The starting design is a nanobody modelled against a bacterial DUF1801 domain-containing protein, which it meets mainly through CDR2 and CDR3. All structures and binding effects described here come from computation, and none has been measured in the laboratory. Residues are numbered sequentially along each chain, not by an antibody scheme.

Target sequence: MPMWSSAMVDSVEEFLDDYAPEVRALALGLRALVRKVVPDAAEKLHRPWRTIAYGRTRKFCAIAPHQAWVNLQFHNGATLEDPTGLLEGTGKSMRHVKVTTLADLEDERVATLLRQAAEGAA

Starting nanobody: QVQLQESGGGLVQAGGSLRLSCTTSGLTSSIYAMSWFRQAPGEEREFVGAILLEYGSTDYADSVKGRFTISRDNAKNTFYLQMNSLKTEDTAVYYCAAANYNVPYDPEDFDYWGQGTQVTVSS

Computed backbone of the complex, before any changes:
């Protein structure tokens, strides 16, 4: 079969086929947002842990789909400026934004949190 | 308030088996992972294995894969670590830990820890 390029299977898209279409759409929307805001981030799928992780020198966020929503997790979330209280969580360092609708992806404060997190991981 | 308590440690001969328990209280619906870690003297805590609570999937460190198994008894609020074919290098204090996130491998990503239980494997 000379020189036909086949479509490469995107492992993240294949992984997300396990999820309801609504959850899949949210996760793909977050993936696109991370790539837009932090185009140099390395992406790694951790299949056993069901996360799509992002890093530069250090990891800074991950997309964690659940049954009916998606969390955008911030590794050092406790250090991020969050004056409107968008972040949830009570642990030592990790925080998340809970994404339940496509409209949540339009919130400019999510992009602002992503920029802060990526800057701390440079 | 999340509380974790390990038990079941002790002295066992190499090749033997031991079952550790992690009794839990106060777990919330936002706890997504339970992990076992271990620490030998003078070493950092190392990942042993974990279970995702939402899906029941498990993962293990290469050094214990095939020998150790995590299981759960919801009626008793208890997680177990079944350790078979024990080796002297398995000697350590074993900890259970819980996290609000699906982050299995780095102790820094876990928010809640038990006190630990000593496992000693003699030759």
């Amino acid at each position: 079969m000379p020189m036909w390029s086949s479509a490469m299977v995107d492992s993240v898209e294949e992984f997300l086929d396990d999820y309801a279409p609504e959850v899949r759409a949210l996760a793909l929307g977050l993936r696109a947002l991370v790539r837009k805001v932090v185009p140099d981030a390395a992406e790694k799928l951790h299949r056993p842990w069901r996360t799509i992780a992002y890093g530069r020198t250090r990891k800074f966020c991950a997309i964690a789909p659940h049954q009916a929503w998606v969390n955008l997790q911030f590794h050092n979330g406790a250090t991020l400026e969050d004056p409107t209280g968008l972040l949830e969580g009570t642990g030592k360092s990790m925080r998340h934004v809970k994404v339940t609708t496509l409209a949540d992806l339009e919130d400019e404060r999510v992009a602002t949190l992503l920029r802060q997190a990526a800057e701390g991981a440079a | 308030q999340v509380q974790l308590q390990e038990s079941g440690g002790g002295l066992v001969q190499a090749g033997g088996s031991l079952r550790l328990s992690c009794t839990t209280s106060g777990l919330t619906s936002s706890i997504y992972a339970m992990s076992w870690f271990r620490q030998a003297p003078g070493e950092e805590r190392e990942f042993v294995g974990a279970i995702l609570l939402e899906y029941g999937s498990t993962d293990y460190a290469d050094s214990v894969k095939g020998r150790f198994t995590i299981s759960r008894d919801n009626a008793k609020n208890t997680f177990y670590l079944q350790m078979n074919s024990l080796k002297t290098e398995d000697t350590a204090v074993y900890y259970c830990a819980a996290a609000n996130y699906n982050v299995p491998y780095d102790p820094e990503d876990f928010d809640y820890w038990g006190q630990g239980t000593q496992v000693t494997v003699s030759s």

Binder residues F47, A50, L52, D59, P104 and Y105 gather around target W49. Nearby, the binder's Y32, E54 and Y55 cover a patch formed by target H66, Q67 and W69. In CDR3, Y101 lies against target Q73, M94, R95 and H96, while E108 and D109 form salt bridges with target K92 and K59, respectively. Each step modifies the running best, initially this design, and is compared with it. Substitutions always refer to the binder.

The first step is L52→I + E54→Y + D59→Y, all in CDR2. L52 rests on target W49 and R50, E54 hydrogen-bonds to target H66 and the Q67 backbone, and D59 lies against target P48 and W49. Computed binding goes down sharply. The variant cannot be placed reliably, so its contacts are unknown. Two bulky rings replacing acids may disrupt this face, but no single substitution can be blamed.

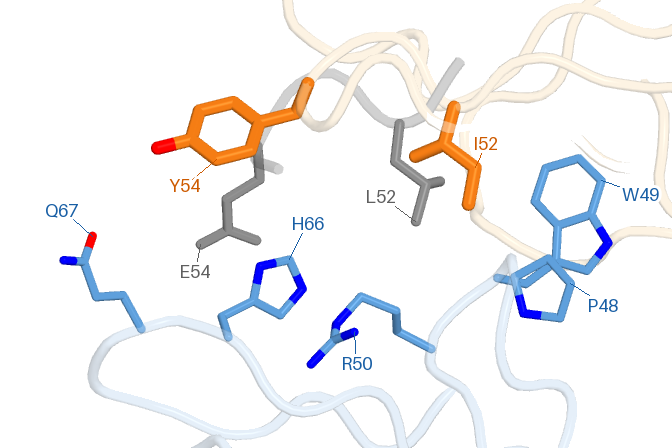
L52→I and E54→Y near target W49, R50, H66 and Q67, with old side chains in gray, new ones in orange and target residues in blue. Each close-up shows one of several predicted models, with close polar atoms joined by dashes; only those that persist from model to model count as bonds in the text.

Next comes L52→F + Y101→N + Y105→F. Besides altering the leucine, this replaces Y101, which hydrogen-bonds to target H96 and the M94 backbone, and Y105, which hydrogen-bonds to target W49. Computed binding goes down, again without a trustworthy pose. Losing the ring at 101 or the hydroxyl at 105 could each contribute.

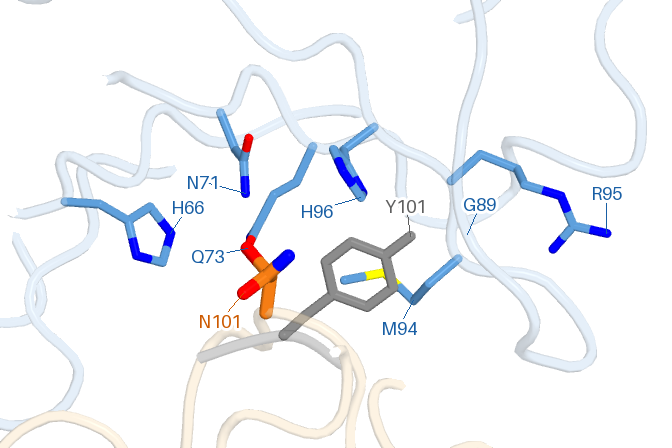
Y101→N with target Q73, M94, R95 and H96.

A33→G + Y101→F + Y105→T changes the same two tyrosines, along with a CDR1 alanine that only grazes target W49. The result is a drop in computed binding. F101 stays against target Q73 and M94 but loses the tyrosine's hydrogen bonds and its reach to R95 and H96. T105 scarcely meets target W49, and G33 has no lasting contact. Thinner coverage of both patches is a plausible cause.

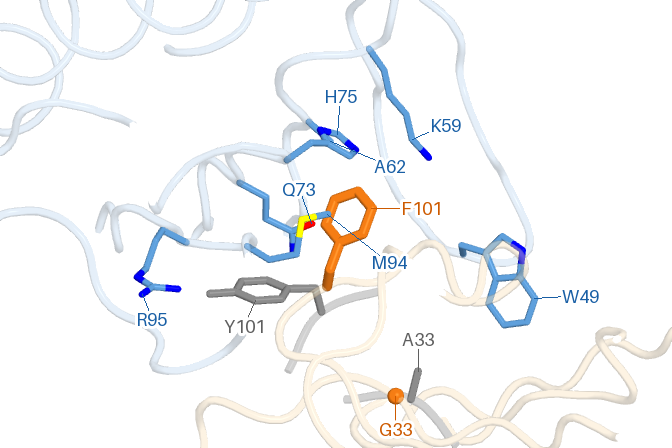
Y101→F and A33→G with target W49, Q73, M94 and R95.

Y101→R, made alone, replaces the ring that spans target Q73, M94, R95 and H96. Computed binding falls, and the complex is too uncertain to read. A flexible cation is probably a poor substitute for a flat ring here, especially beside target R95.

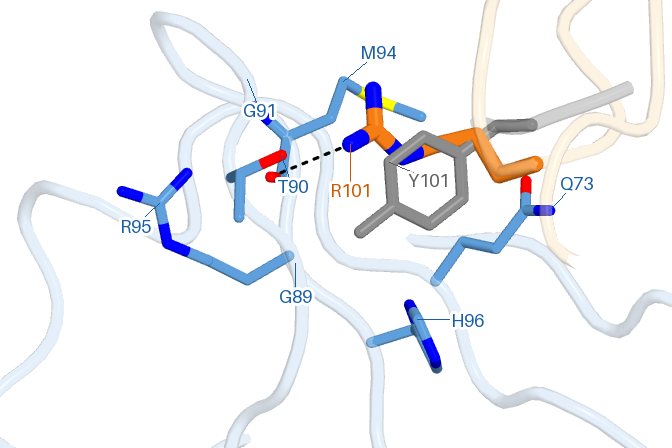
Y101→R with target Q73, M94, R95 and H96.

The following step, A99→G + V103→G + D109→E, lies wholly in CDR3. A99 has no stable target contact, V103 touches target M94, and D109 engages target K59, H75 and M94. Computed binding goes up by a large margin, and this variant becomes the running best. E109 now hydrogen-bonds to the backbone of target K92, S93 and M94, while the backbones of binder G103 and N102 bond to target Q73. G99 still touches nothing steadily. The glycines may let CDR3 settle closer while the longer acid reaches the target loop's backbone NH groups, although their separate contributions are unresolved.

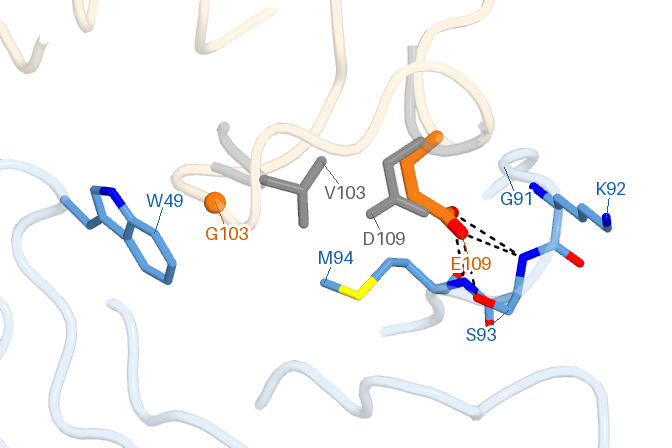
D109→E and V103→G near target W49, K92, S93 and M94, with the old binder laid onto the new pose.

On this background, Y101→W enlarges the ring lying against target Q73 and M94 to H96. Computed binding goes down steeply. The tryptophan touches target Q73, H75 and M94 but gives up R95, H96 and the tyrosine's hydrogen bonds, and binder E109 loses its bond to the target K92 backbone. The site appears to need a ring that can reach and bond to H96 more than it needs extra surface.

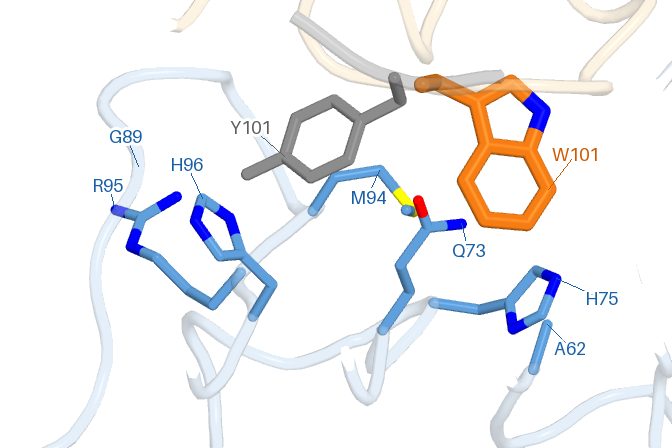
Y101→W with target Q73, H75, M94, R95 and H96.

L52→R puts a charged side chain where leucine rests on target W49 and R50. A large fall in computed binding follows. The arginine keeps those contacts and adds hydrogen bonds to the backbone of target W49 and P65, but brings its positive charge close to target R50. Binder Y101 also loses its bond to target H96. Repulsion and a poorer fit than leucine's probably outweigh the new bonds.

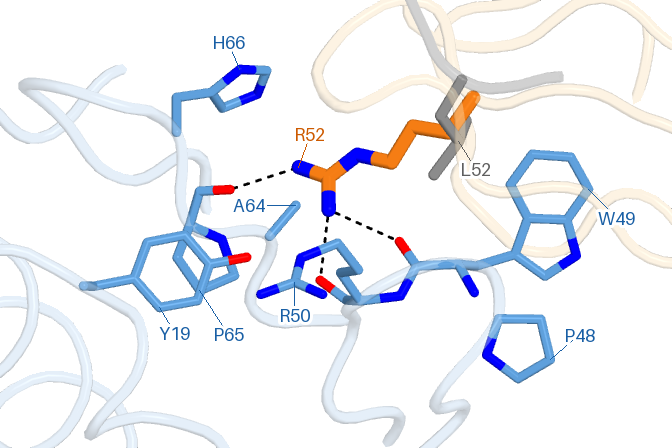
L52→R with target W49, R50 and P65.

N102→R + G103→V + E109→D restores two starting residues and lengthens the side chain at 102. Beforehand, N102 and G103 bond through their backbones to target Q73, and E109 holds the backbone of target K92 to M94. Computed binding drops heavily. R102 reaches target W49, T51 and the backbone of R50 and P65, but V103 and D109 merely touch target M94. Losing the bonds to Q73 and to the loop is a likely cause, though the arginine may add its own penalty.

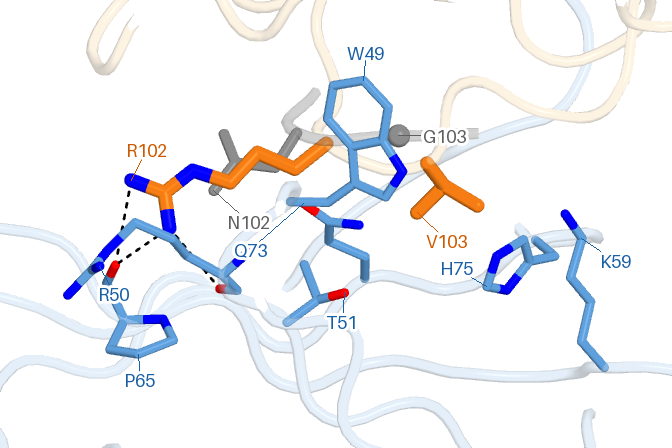
N102→R and G103→V with target W49, R50, T51, P65 and Q73.

N100→H changes a CDR3 residue that just brushes target T90. Here computed binding goes down. The histidine finds no stable partner, and the backbone bond between binder E108 and target K92 disappears, which suggests an indirect effect on the shape of CDR3.

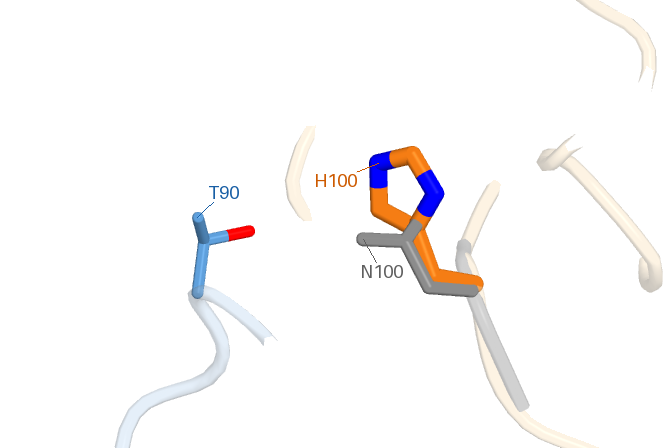
N100→H beside target T90.

L52→F + Y101→L + D111→Y alters the leucine on target W49 and R50, the tyrosine on target M94 to H96, and an aspartate now hydrogen-bonded to target T90. Computed binding goes down a long way, and no dependable pose emerges. Leucine at 101 can offer neither a ring nor a side-chain hydrogen bond, but the other substitutions may matter as well.

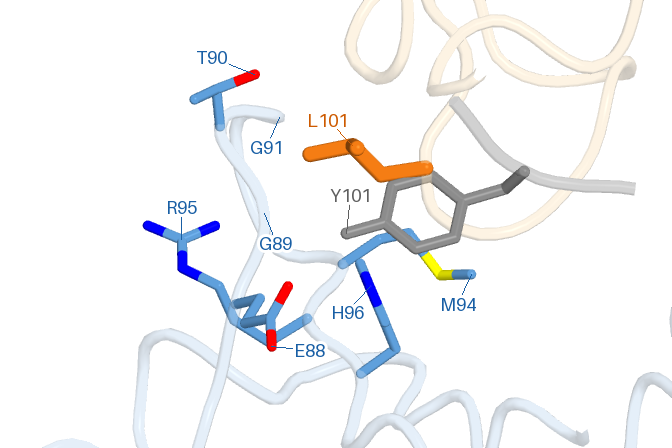
Y101→L near target M94, R95 and H96, with the variant laid onto the earlier design's pose.

Y32→N + S57→N + N102→S touches all three CDRs. Y32 leans on target H66 and W69, S57 bonds to the backbone of target P48, and the N102 backbone bonds to target Q73. The loss of computed binding is large. With the variant's placement uncertain, contacts cannot say which substitution is responsible.

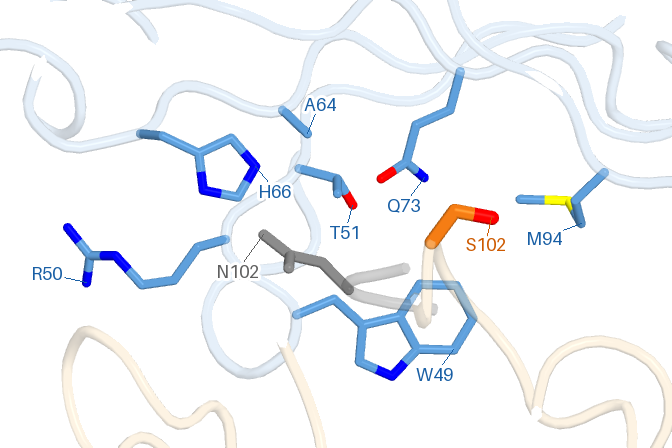
N102→S near target W49, T51 and Q73, with the variant laid onto the earlier design's pose.

L52→I is then tested alone, exchanging the leucine on target W49 and R50 for its isomer. Computed binding falls sharply. Isoleucine keeps W49 but loses R50, and across the interface binder Y101 loses its bond to target H96, while E108 and E109 lose theirs to target K92. Hydrophobicity alone is evidently insufficient, and leucine's particular shape may help seat the whole nanobody.

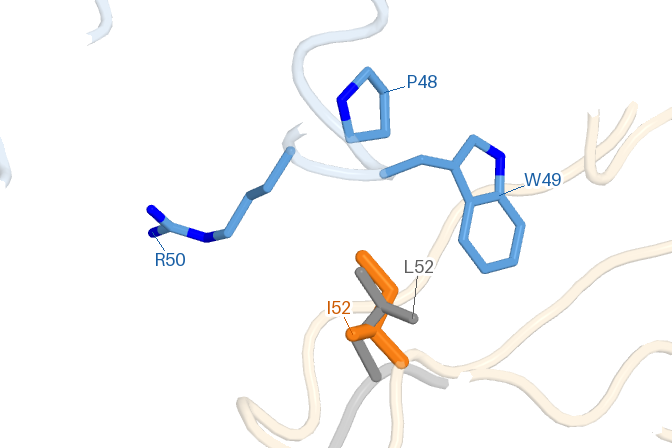
L52→I with target P48, W49 and R50.

In S57→N + Y105→L + F110→Y, the serine bonds to the target P48 backbone, the tyrosine touches target W49, and the phenylalanine has no steady contact. Computed binding goes up, and all three substitutions are carried forward. N57 bonds to the backbone of target R47 and lies against P48 and R50, while binder F47 and A50 regain contact with target W49. Neither L105 nor Y110 holds a stable contact in this model. The asparagine's longer reach is an attractive explanation, but it is not tested alone.

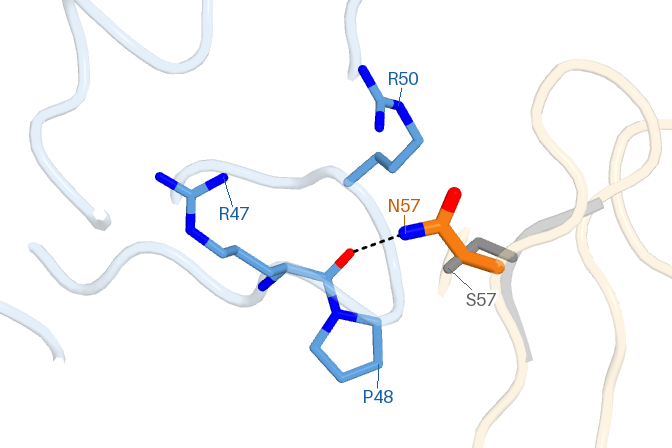
S57→N with target R47, P48 and R50.

N102→H replaces an asparagine that now bonds to the backbone of target W49 and, through its own backbone, to target Q73. Computed binding goes down markedly. Histidine retains both interactions and adds contact with target T51 and A64, so the contacts do not explain the loss. The position may be closely matched to asparagine's size and polarity.

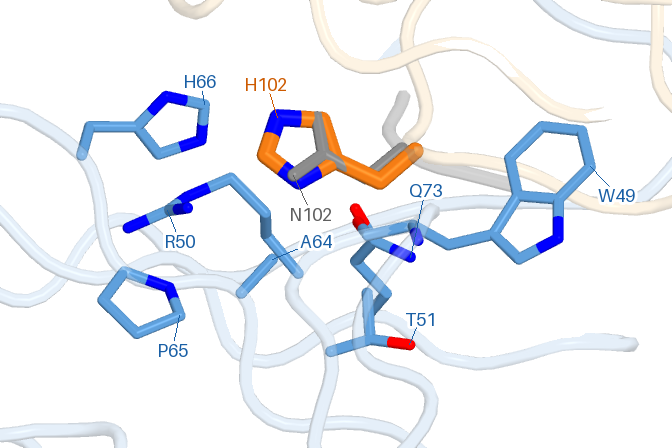
N102→H with target W49, T51, A64 and Q73.

A33→V adds bulk at a CDR1 position that has no lasting target contact. Computed binding rises, making this the new running best. The valine reaches target W49, with no other contact changes seen. Its extra methyl groups probably fill a small gap beside the indole ring.

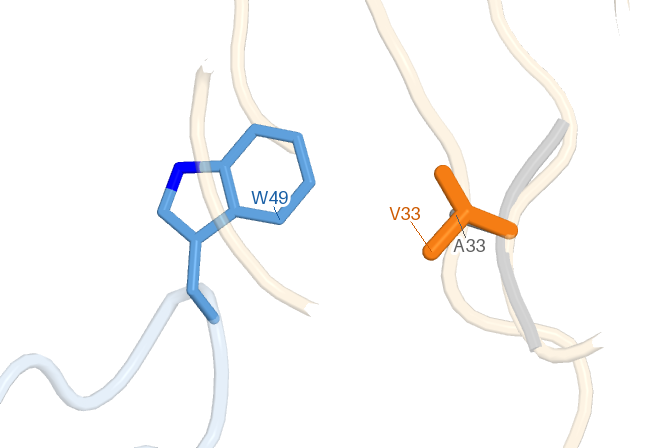
A33→V beside target W49.

Y55→F + N57→S + G103→L follows. Y55 lies against target Y19, R50 and Q67, N57 engages target R47, P48 and R50, and G103 now only skims target W49. This sends computed binding far down. F55 keeps the tyrosine's contacts, S57 returns to the target P48 backbone, and L103 makes only glancing contacts. Binder N102 loses its bond to target Q73, and V33 leaves target W49. A side chain at 103 may push CDR3 out of place, though the other changes cannot be excluded.

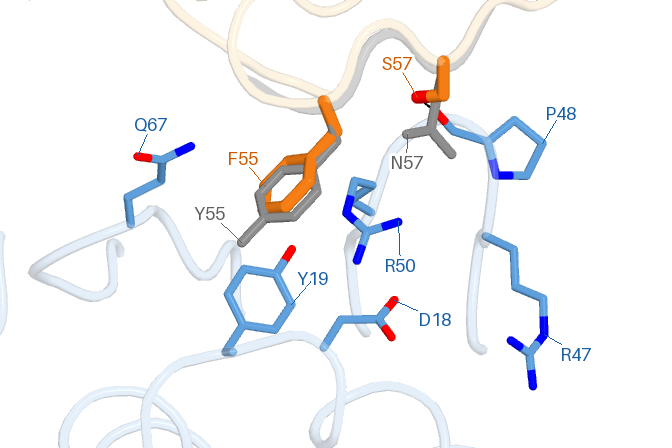
Y55→F and N57→S with target Y19, R47, P48, R50 and Q67.

Y32→L + E54→K + D59→E changes residues that at this point hydrogen-bond to target W69, to target H66 and Q67, and to target W49, respectively. Computed binding goes down by a wide margin. L32 retains only target H66, K54 hardly reaches Q67, and E59 stays on P48 and W49 without the hydrogen bond. Binder V33 also loses target W49. The combined loss of polar anchors probably loosens this side of the interface.

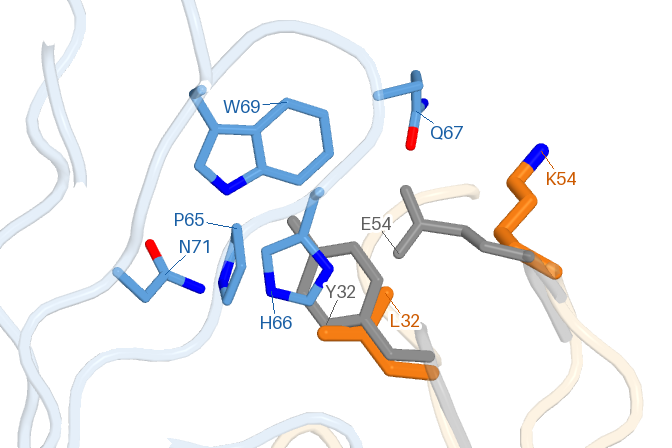
Y32→L and E54→K with target H66, Q67 and W69.

E54→T + Y101→H + E108→L replaces the glutamate bonded to target H66 and Q67, the tyrosine bonded to target H96 and the E88 backbone, and the glutamate lying against target K92. Computed binding is essentially unchanged, and the running best is retained. H101 preserves the bond to target H96 and the contacts with Q73, M94 and R95, while L108 keeps the backbone bond to target K92. T54 only touches target Q67, but binder N100 gains bonds to target T90. Histidine seems able to do much of the tyrosine's job, although gains and losses may be cancelling.

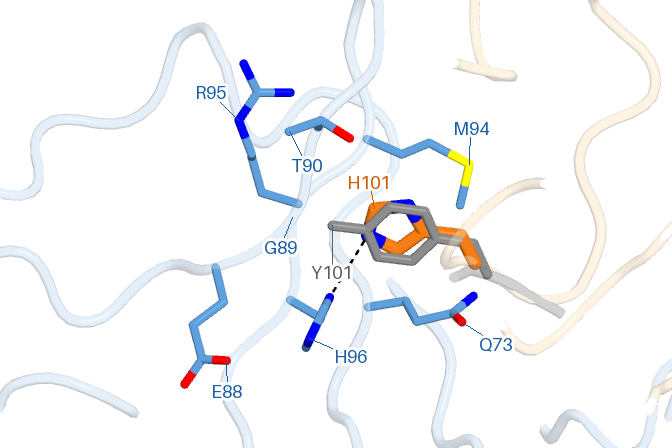
Y101→H with target Q73, G89, M94, R95 and H96.

The best design overall is the one reached with A33→V, and it carries A33→V + S57→N + A99→G + V103→G + Y105→L + D109→E + F110→Y. Its computed binding is far above that of the start, and its interface is predicted with confidence.

Final nanobody: QVQLQESGGGLVQAGGSLRLSCTTSGLTSSIYVMSWFRQAPGEEREFVGAILLEYGNTDYADSVKGRFTISRDNAKNTFYLQMNSLKTEDTAVYYCAAGNYNGPLDPEEYDYWGQGTQVTVSS

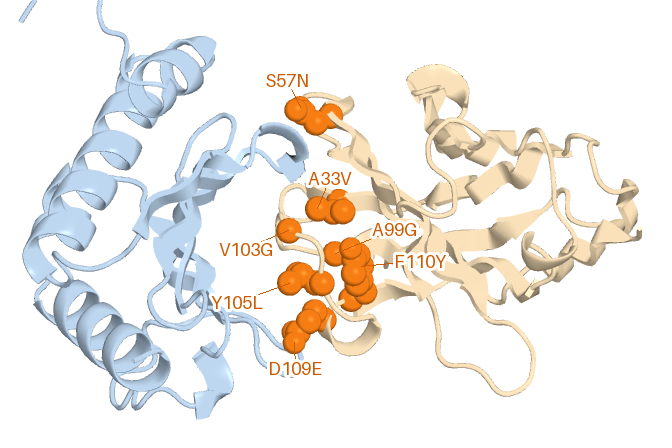
The whole final complex, with the target in pale blue, the binder in pale orange and side chains that differ from the start as orange spheres.

The predictions favor a binder that encloses target W49 with closely fitted nonpolar groups. Valine at 33 and leucine at 52 have the most direct support, and are joined by binder F47, A50 and P104. Around them, the favored design keeps polar anchors: N57 to the target R47 backbone, D59 to target W49, Y32 to target W69, and E54 to target H66 and Q67, although threonine at 54 is tolerated in one combination.

In CDR3, the predictions favor a modest-sized ring at 101 that can hydrogen-bond to target H96, meaning tyrosine or possibly histidine, followed by asparagine at 102. Glycines at 99 and 103 with glutamate at 109 are favored as a set, with the acid holding the backbone of target K92 to M94. The changes to avoid are arginine or isoleucine at 52, histidine at 100 or 102, arginine or tryptophan at 101, and probably added bulk at 103. On this target, extra contacts at one position often accompany lower computed binding, particularly when the bonds to target Q73, H96 or the K92 to M94 loop are lost.